# Substitutions in a nanobody directed at an LptE family protein

The target is an LptE family protein from Cytophagales, possibly a single domain of it: MTINNFTLQTAGGPANLPLDLTERLKEYYQRYTNLKVIPSGGDLVLEGAIAGYDLVAVAPTATDQAGLNRLQITVQVRFTNNKDDTKSFEQPFSFYQDFPQNQTLSQNESRLVPKILDQIILDVFNKTAADW

The starting binder is a nanobody (VHH) of 124 residues: QVQLVESVGGLVQPGDSLRLSCAASGPFFKIDDTAWFRQVPGKEREFVSHINFVLITKYADSVEGRFTISRDSAKRTVYLQMNTLAPEDTAAYYCAATLSEVESGTSLEDYDSWGQGTLVTVSS

The site spans strand residues of the target (Glu47, Gly48, Ala49, Gln76, Arg78, Thr80, Phe89, Glu90), helical Asp85 and Thr86, and the loop residues Gln9, Asn82 and Ser88. The nanobody approaches with CDR1, CDR2 and part of its framework. Numbering is sequential along each chain and follows no antibody scheme.

All structures and binding effects here are computed, and none comes from experiment. Each trial makes one substitution in the incumbent, the best design so far, and is judged against it.

Trial 1. Lys30Leu, in CDR1, ranks far worse. The lysine only grazes the target's Arg78, Thr80 and Asn82, yet with leucine the complex has no dependable arrangement. Such slight contacts do not explain the loss, though a hydrophobic side chain may be ill suited to these polar surroundings.

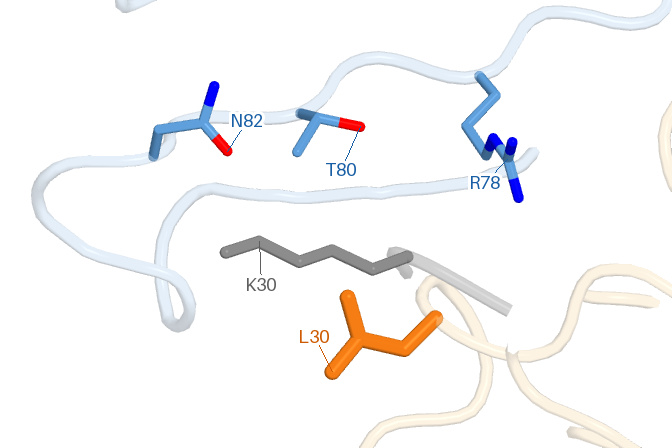
Lys30Leu beside the target's Arg78, Thr80 and Asn82, with the old side chain gray, the new one orange and target residues blue. The close-ups each come from a single predicted structure, whose polar contacts are dashed; only those that persist from model to model count as bonds in the text.

Trial 2. With Ile56Val in CDR2, computed binding goes up. Valine rests against the target's Gln9 as isoleucine did, and the binder's nearby Val54 gains packing against the target's Gln76. Removing one carbon while keeping the branched shape may let the loop settle closer. The variant becomes the incumbent.

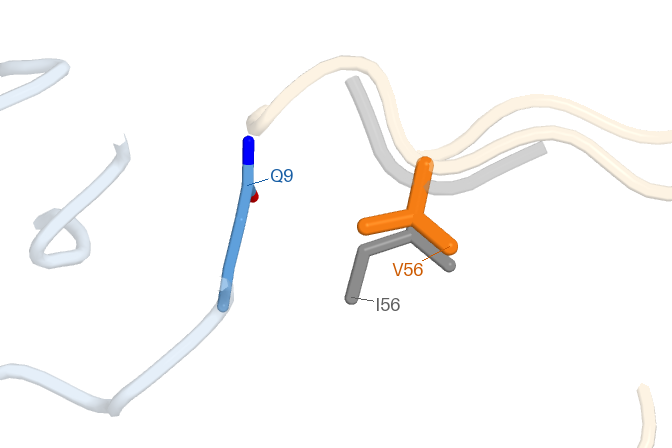
Ile56Val with the target's Gln9.

Trial 3. The predicted effect of Phe29Gln, in CDR1, is strongly negative. Phenylalanine lies against the target's Ser88, Phe89 and Glu90 while its backbone hydrogen-bonds to Arg78. The glutamine variant cannot be placed with confidence, plausibly because a flexible amide is a poor replacement for the ring's broad packing surface.

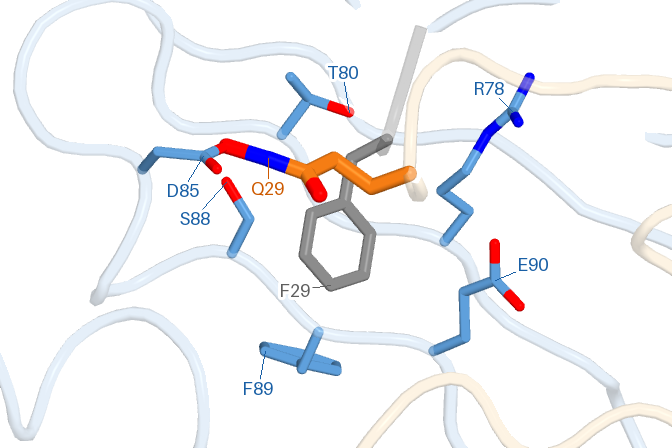
Phe29Gln amid the target's Arg78, Thr80, Asp85, Ser88, Phe89 and Glu90.

Trial 4. Phe53Lys, in CDR2, makes predicted binding much weaker. The ring packs against the target's Glu47 and Arg78, and no reliable binding mode emerges without it. Lysine could in principle pair with the glutamate, but it gives up a flat surface and brings positive charge toward the arginine, either of which may be costly.

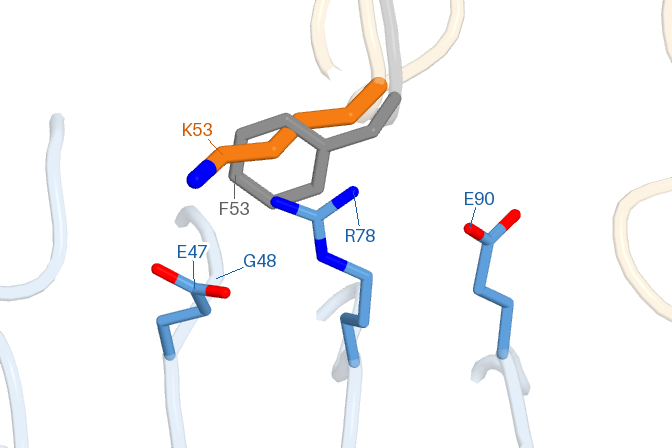
Phe53Lys laid onto the earlier design's pose, with the target's Glu47, Gly48, Arg78 and Glu90.

Trial 5. Computed binding falls sharply with Leu55Phe in CDR2. Leucine makes only marginal contact with the target's Gln76, and phenylalanine leaves the binder's placement uncertain. One possible reading is that a larger, wholly nonpolar group has nothing to offer the polar residues nearby.

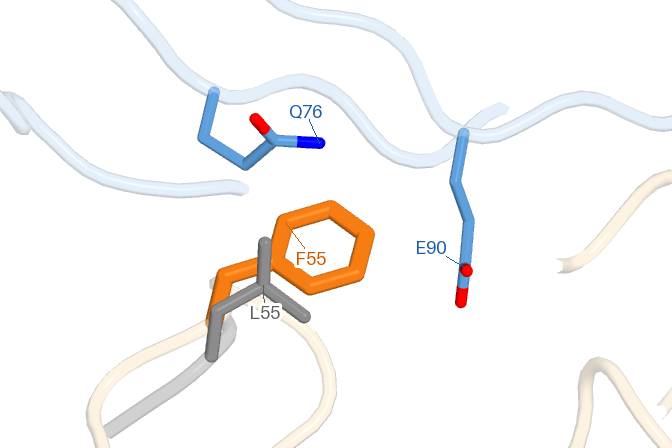
Leu55Phe near the target's Gln76 and Glu90.

Trial 6. Val54Thr, also in CDR2, ranks worse. Valine packs against the target's Gly48, Ala49 and Gln76. Threonine keeps the first two contacts, loses the third and forms two hydrogen bonds to Gln9, one involving backbone. The side chains are nearly alike in shape, so the new bonds apparently do not repay the lost packing and the cost of drawing a hydroxyl out of water.

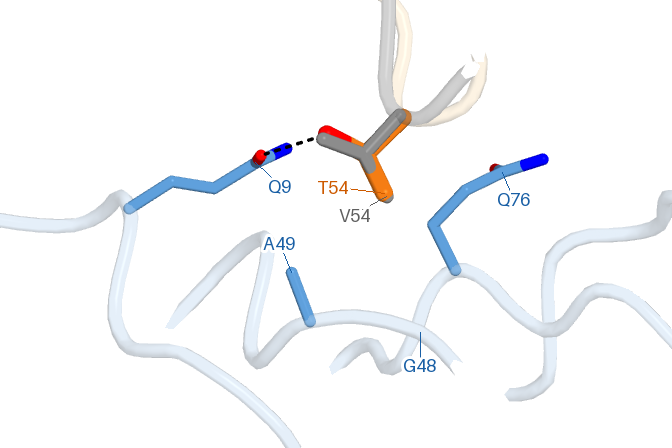
Val54Thr with the target's Gln9, Gly48, Ala49 and Gln76.

Trial 7. For Asp32Trp in CDR1, the predicted effect is heavily negative. Aspartate forms a salt bridge with the target's Arg78, whereas the tryptophan variant finds no convincing position on the target. The substitution removes a charge and adds considerable bulk at once, and this trial cannot separate the two.

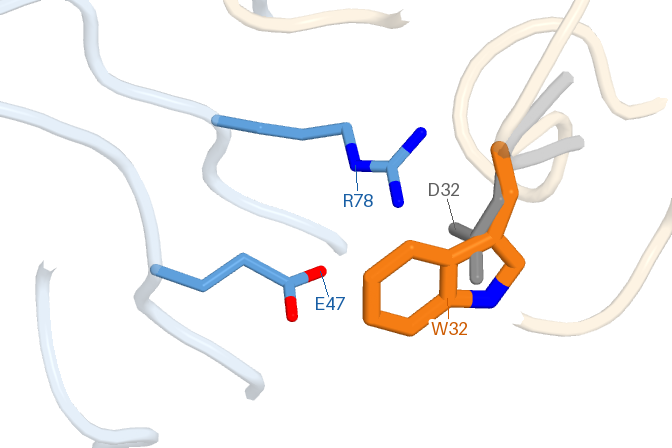
Asp32Trp near the target's Glu47 and Arg78.

Trial 8. Leu55Tyr, in CDR2, gives stronger predicted binding. Where leucine scarcely reached the target's Gln76, tyrosine packs against both Gln76 and Glu90 and hydrogen-bonds to the glutamate. Phenylalanine fared badly here and differs only by the hydroxyl, which suggests that a ring is useful when it carries a donor for the carboxylate. The new incumbent has Tyr55 and Val56.

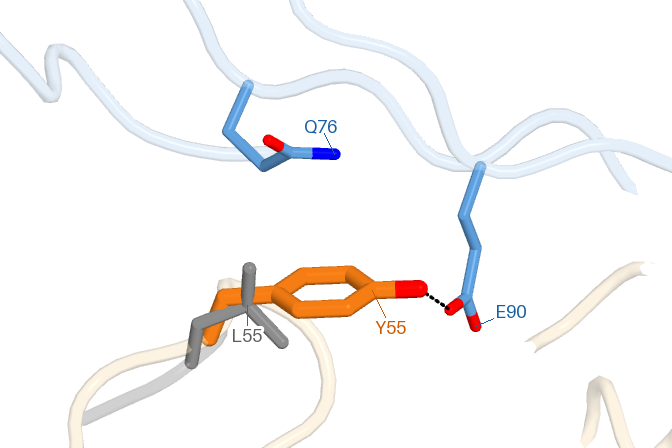
Leu55Tyr with the target's Gln76 and Glu90.

Trial 9. Lys30Leu, now made in the Tyr55 and Val56 background, again ranks far worse. The CDR1 lysine just brushes the target's Arg78 and Asn82, and leucine once more yields no trustworthy complex. The repetition points to a role that contacts do not reveal, perhaps in the shape or solvation of the loop.

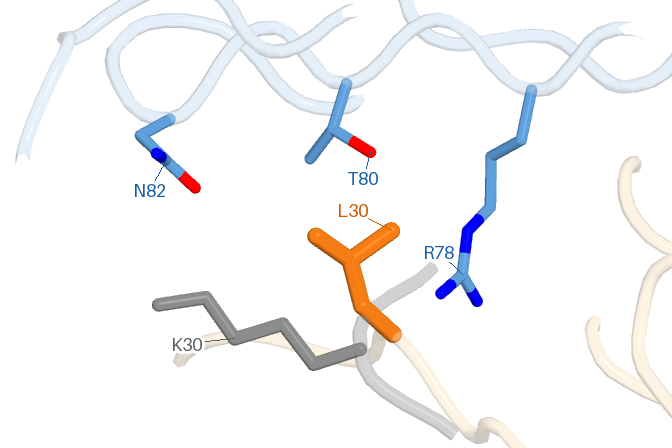
Lys30Leu laid onto the earlier design's pose, with the target's Arg78, Thr80 and Asn82.

Trial 10. Predicted binding is far weaker after Phe28Leu in CDR1. The phenylalanine hardly meets the target's Glu90, but the leucine variant has no well-defined placement. Lost target contact seems too small a cause. The ring may instead support the loop that presents the binder's Phe29.

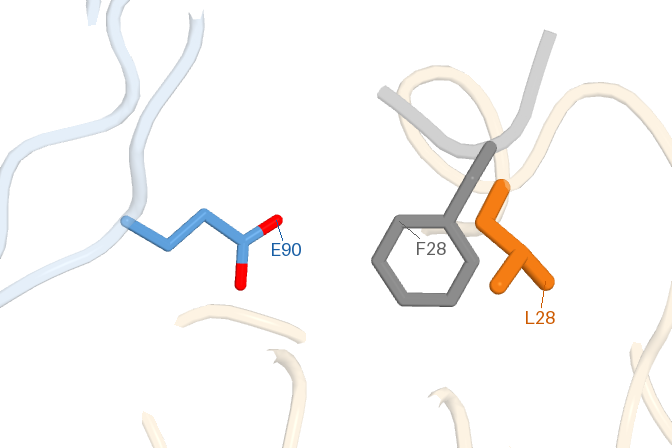
Phe28Leu near the target's Glu90.

Trial 11. Tyr55Gln, in CDR2, sends computed binding down. Tyrosine's packing against the target's Gln76 and Glu90 disappears, along with its hydrogen bond, and glutamine makes no lasting contact in return. The binder's Phe29 also loses a contact it had with the target's Asp85. Glutamine can donate hydrogen bonds, but it probably lacks the reach and rigidity needed here.

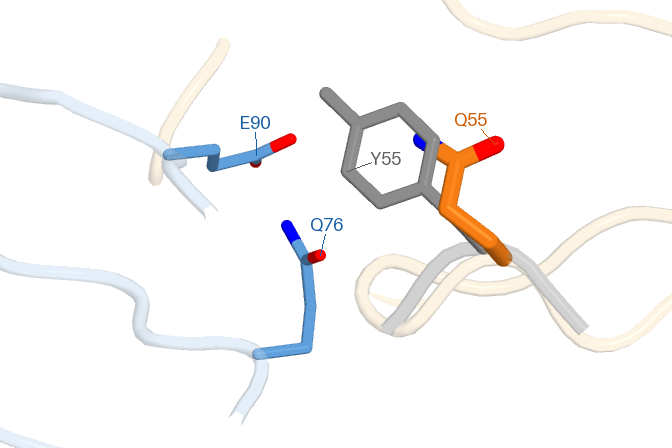
Tyr55Gln with the target's Gln76 and Glu90.

Trial 12. Phe28Ile, in CDR1, has a large negative predicted effect. As with leucine, a ring that only skims the target's Glu90 is removed, and the complex can no longer be modelled with confidence. Two aliphatic replacements now agree, suggesting that the position needs phenylalanine's size or flatness as well as its hydrophobicity.

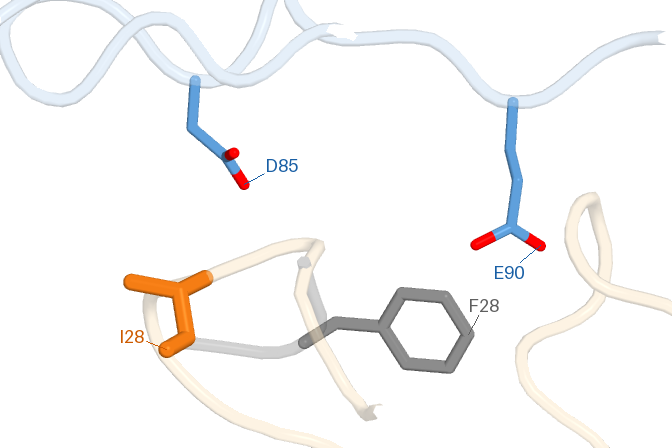
Phe28Ile near the target's Asp85 and Glu90.

Trial 13. Phe29Trp, in CDR1, leaves computed binding essentially unchanged. Tryptophan preserves the backbone hydrogen bond to the target's Arg78 and the packing against Ser88, Phe89 and Glu90, while exchanging contact with Asp85 for contact with Thr80. This patch appears to accept either aromatic side chain, with no reward for the larger. The incumbent keeps Phe29.

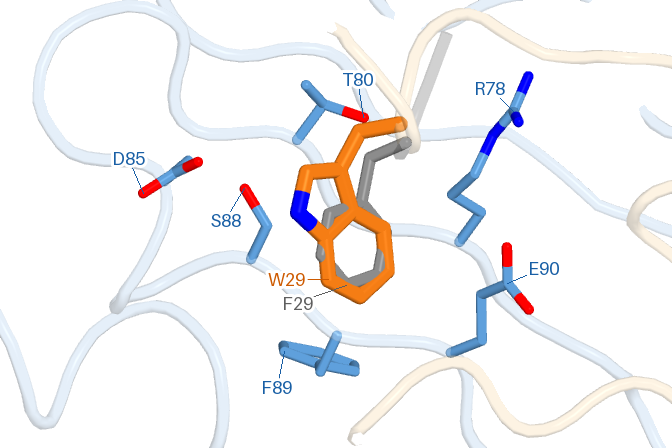
Phe29Trp amid the target's Arg78, Thr80, Asp85, Ser88, Phe89 and Glu90.

Trial 14. Asp33Ser, in CDR1, ranks better. Neither side chain touches the target consistently, and the neighboring Asp32 actually loses its salt bridge to the target's Arg78, so the contacts do not account for the gain. Removing a negative charge near an acidic site may help, or the loop may relax. The bridge appears dispensable, which makes bulk the likelier problem with Asp32Trp. Ser33 joins the incumbent.

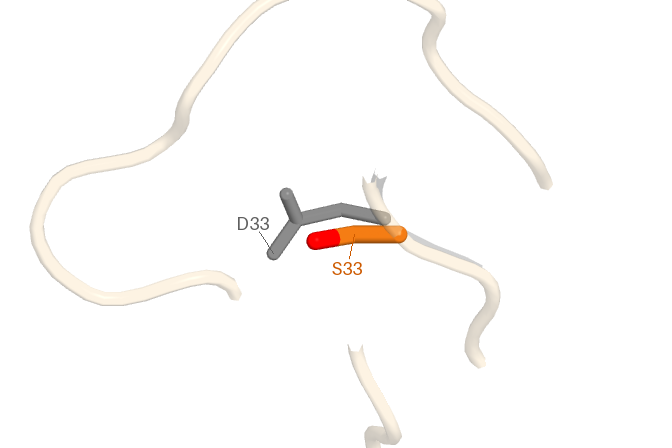
Asp33Ser, with no target residue close enough to be drawn.

Trial 15. The predicted effect of Tyr55Arg, in CDR2, is negative. Arginine makes a salt bridge with the target's Glu90 in place of tyrosine's hydrogen bond, but gives up the packing against Gln76 and Glu90. Charge pairing alone seems worth less than a ring and donor together, perhaps because the binder's Arg71 already pairs with that glutamate.

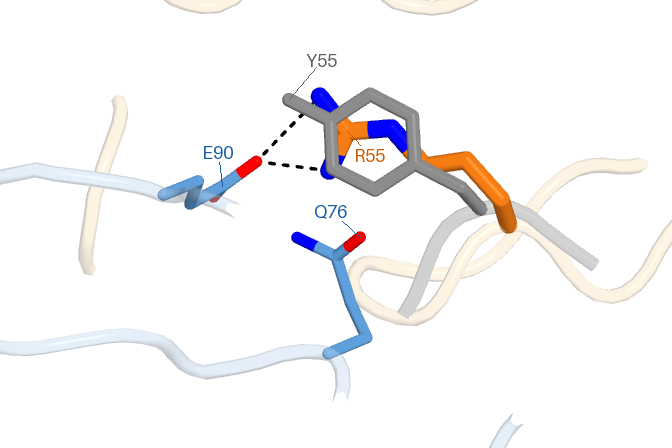
Tyr55Arg with the target's Gln76 and Glu90.

Trial 16. With Phe29Ser in CDR1, predicted binding is weaker. Serine retains the backbone hydrogen bond to the target's Arg78 and adds a hydrogen bond to Asp85, but the ring's packing against Arg78, Asp85, Ser88, Phe89 and Glu90 is gone. As with glutamine, a polar group seems unable to replace an aromatic surface, although the contacts leave unclear why serine is the milder loss.

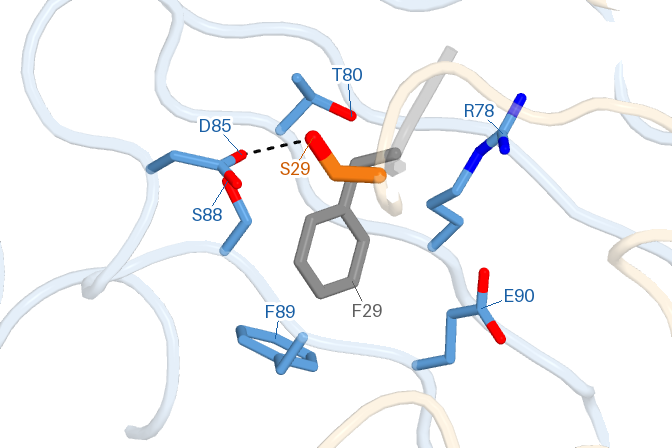
Phe29Ser amid the target's Arg78, Thr80, Asp85, Ser88, Phe89 and Glu90.

The best design overall carries Asp33Ser, Leu55Tyr and Ile56Val. It ranks far better than the starting nanobody, and its interface is predicted with moderate confidence.

Its sequence is: QVQLVESVGGLVQPGDSLRLSCAASGPFFKIDSTAWFRQVPGKEREFVSHINFVYVTKYADSVEGRFTISRDSAKRTVYLQMNTLAPEDTAAYYCAATLSEVESGTSLEDYDSWGQGTLVTVSS

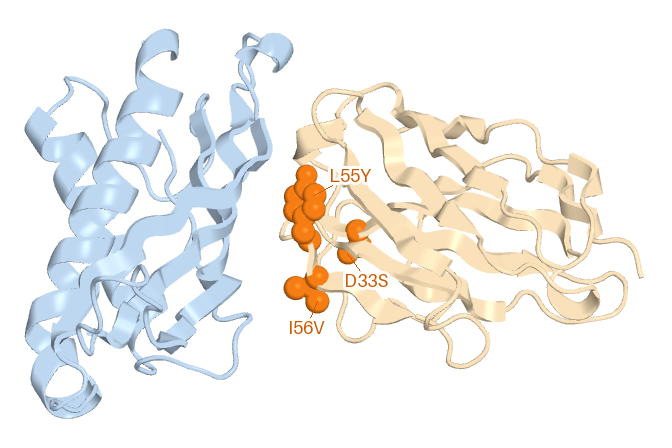
The whole final complex, with the target pale blue, the binder pale orange and the side chains that differ from the start as orange spheres.

For this target, the predictions favor aromatic packing across a largely polar surface. In CDR1, the binder's position 29 calls for phenylalanine or tryptophan over the target's Ser88, Phe89 and Glu90, while the backbones of residues 29 and 31 hydrogen-bond to the target's Arg78. In CDR2, the favored arrangement sets Phe53 against the target's Glu47 and Arg78, nonpolar Val54 against Gln9, Gly48, Ala49 and Gln76, and compact Val56 against Gln9. Position 55 does best with tyrosine, which supplies both a ring for packing and a hydroxyl for the target's Glu90. The binder's framework adds salt bridges from Arg71 to Glu90 and from Arg76 to Asp85, and packs Ser73 against Glu90, though these positions are untested.

The predictions also favor keeping the binder's Phe28 and Lys30 despite their slight contacts, and prefer serine to aspartate at position 33. They count against tryptophan at 32, lysine at 53, a ring without its hydroxyl at 55, and trading established packing for a new hydrogen bond or salt bridge at 29, 54 or 55.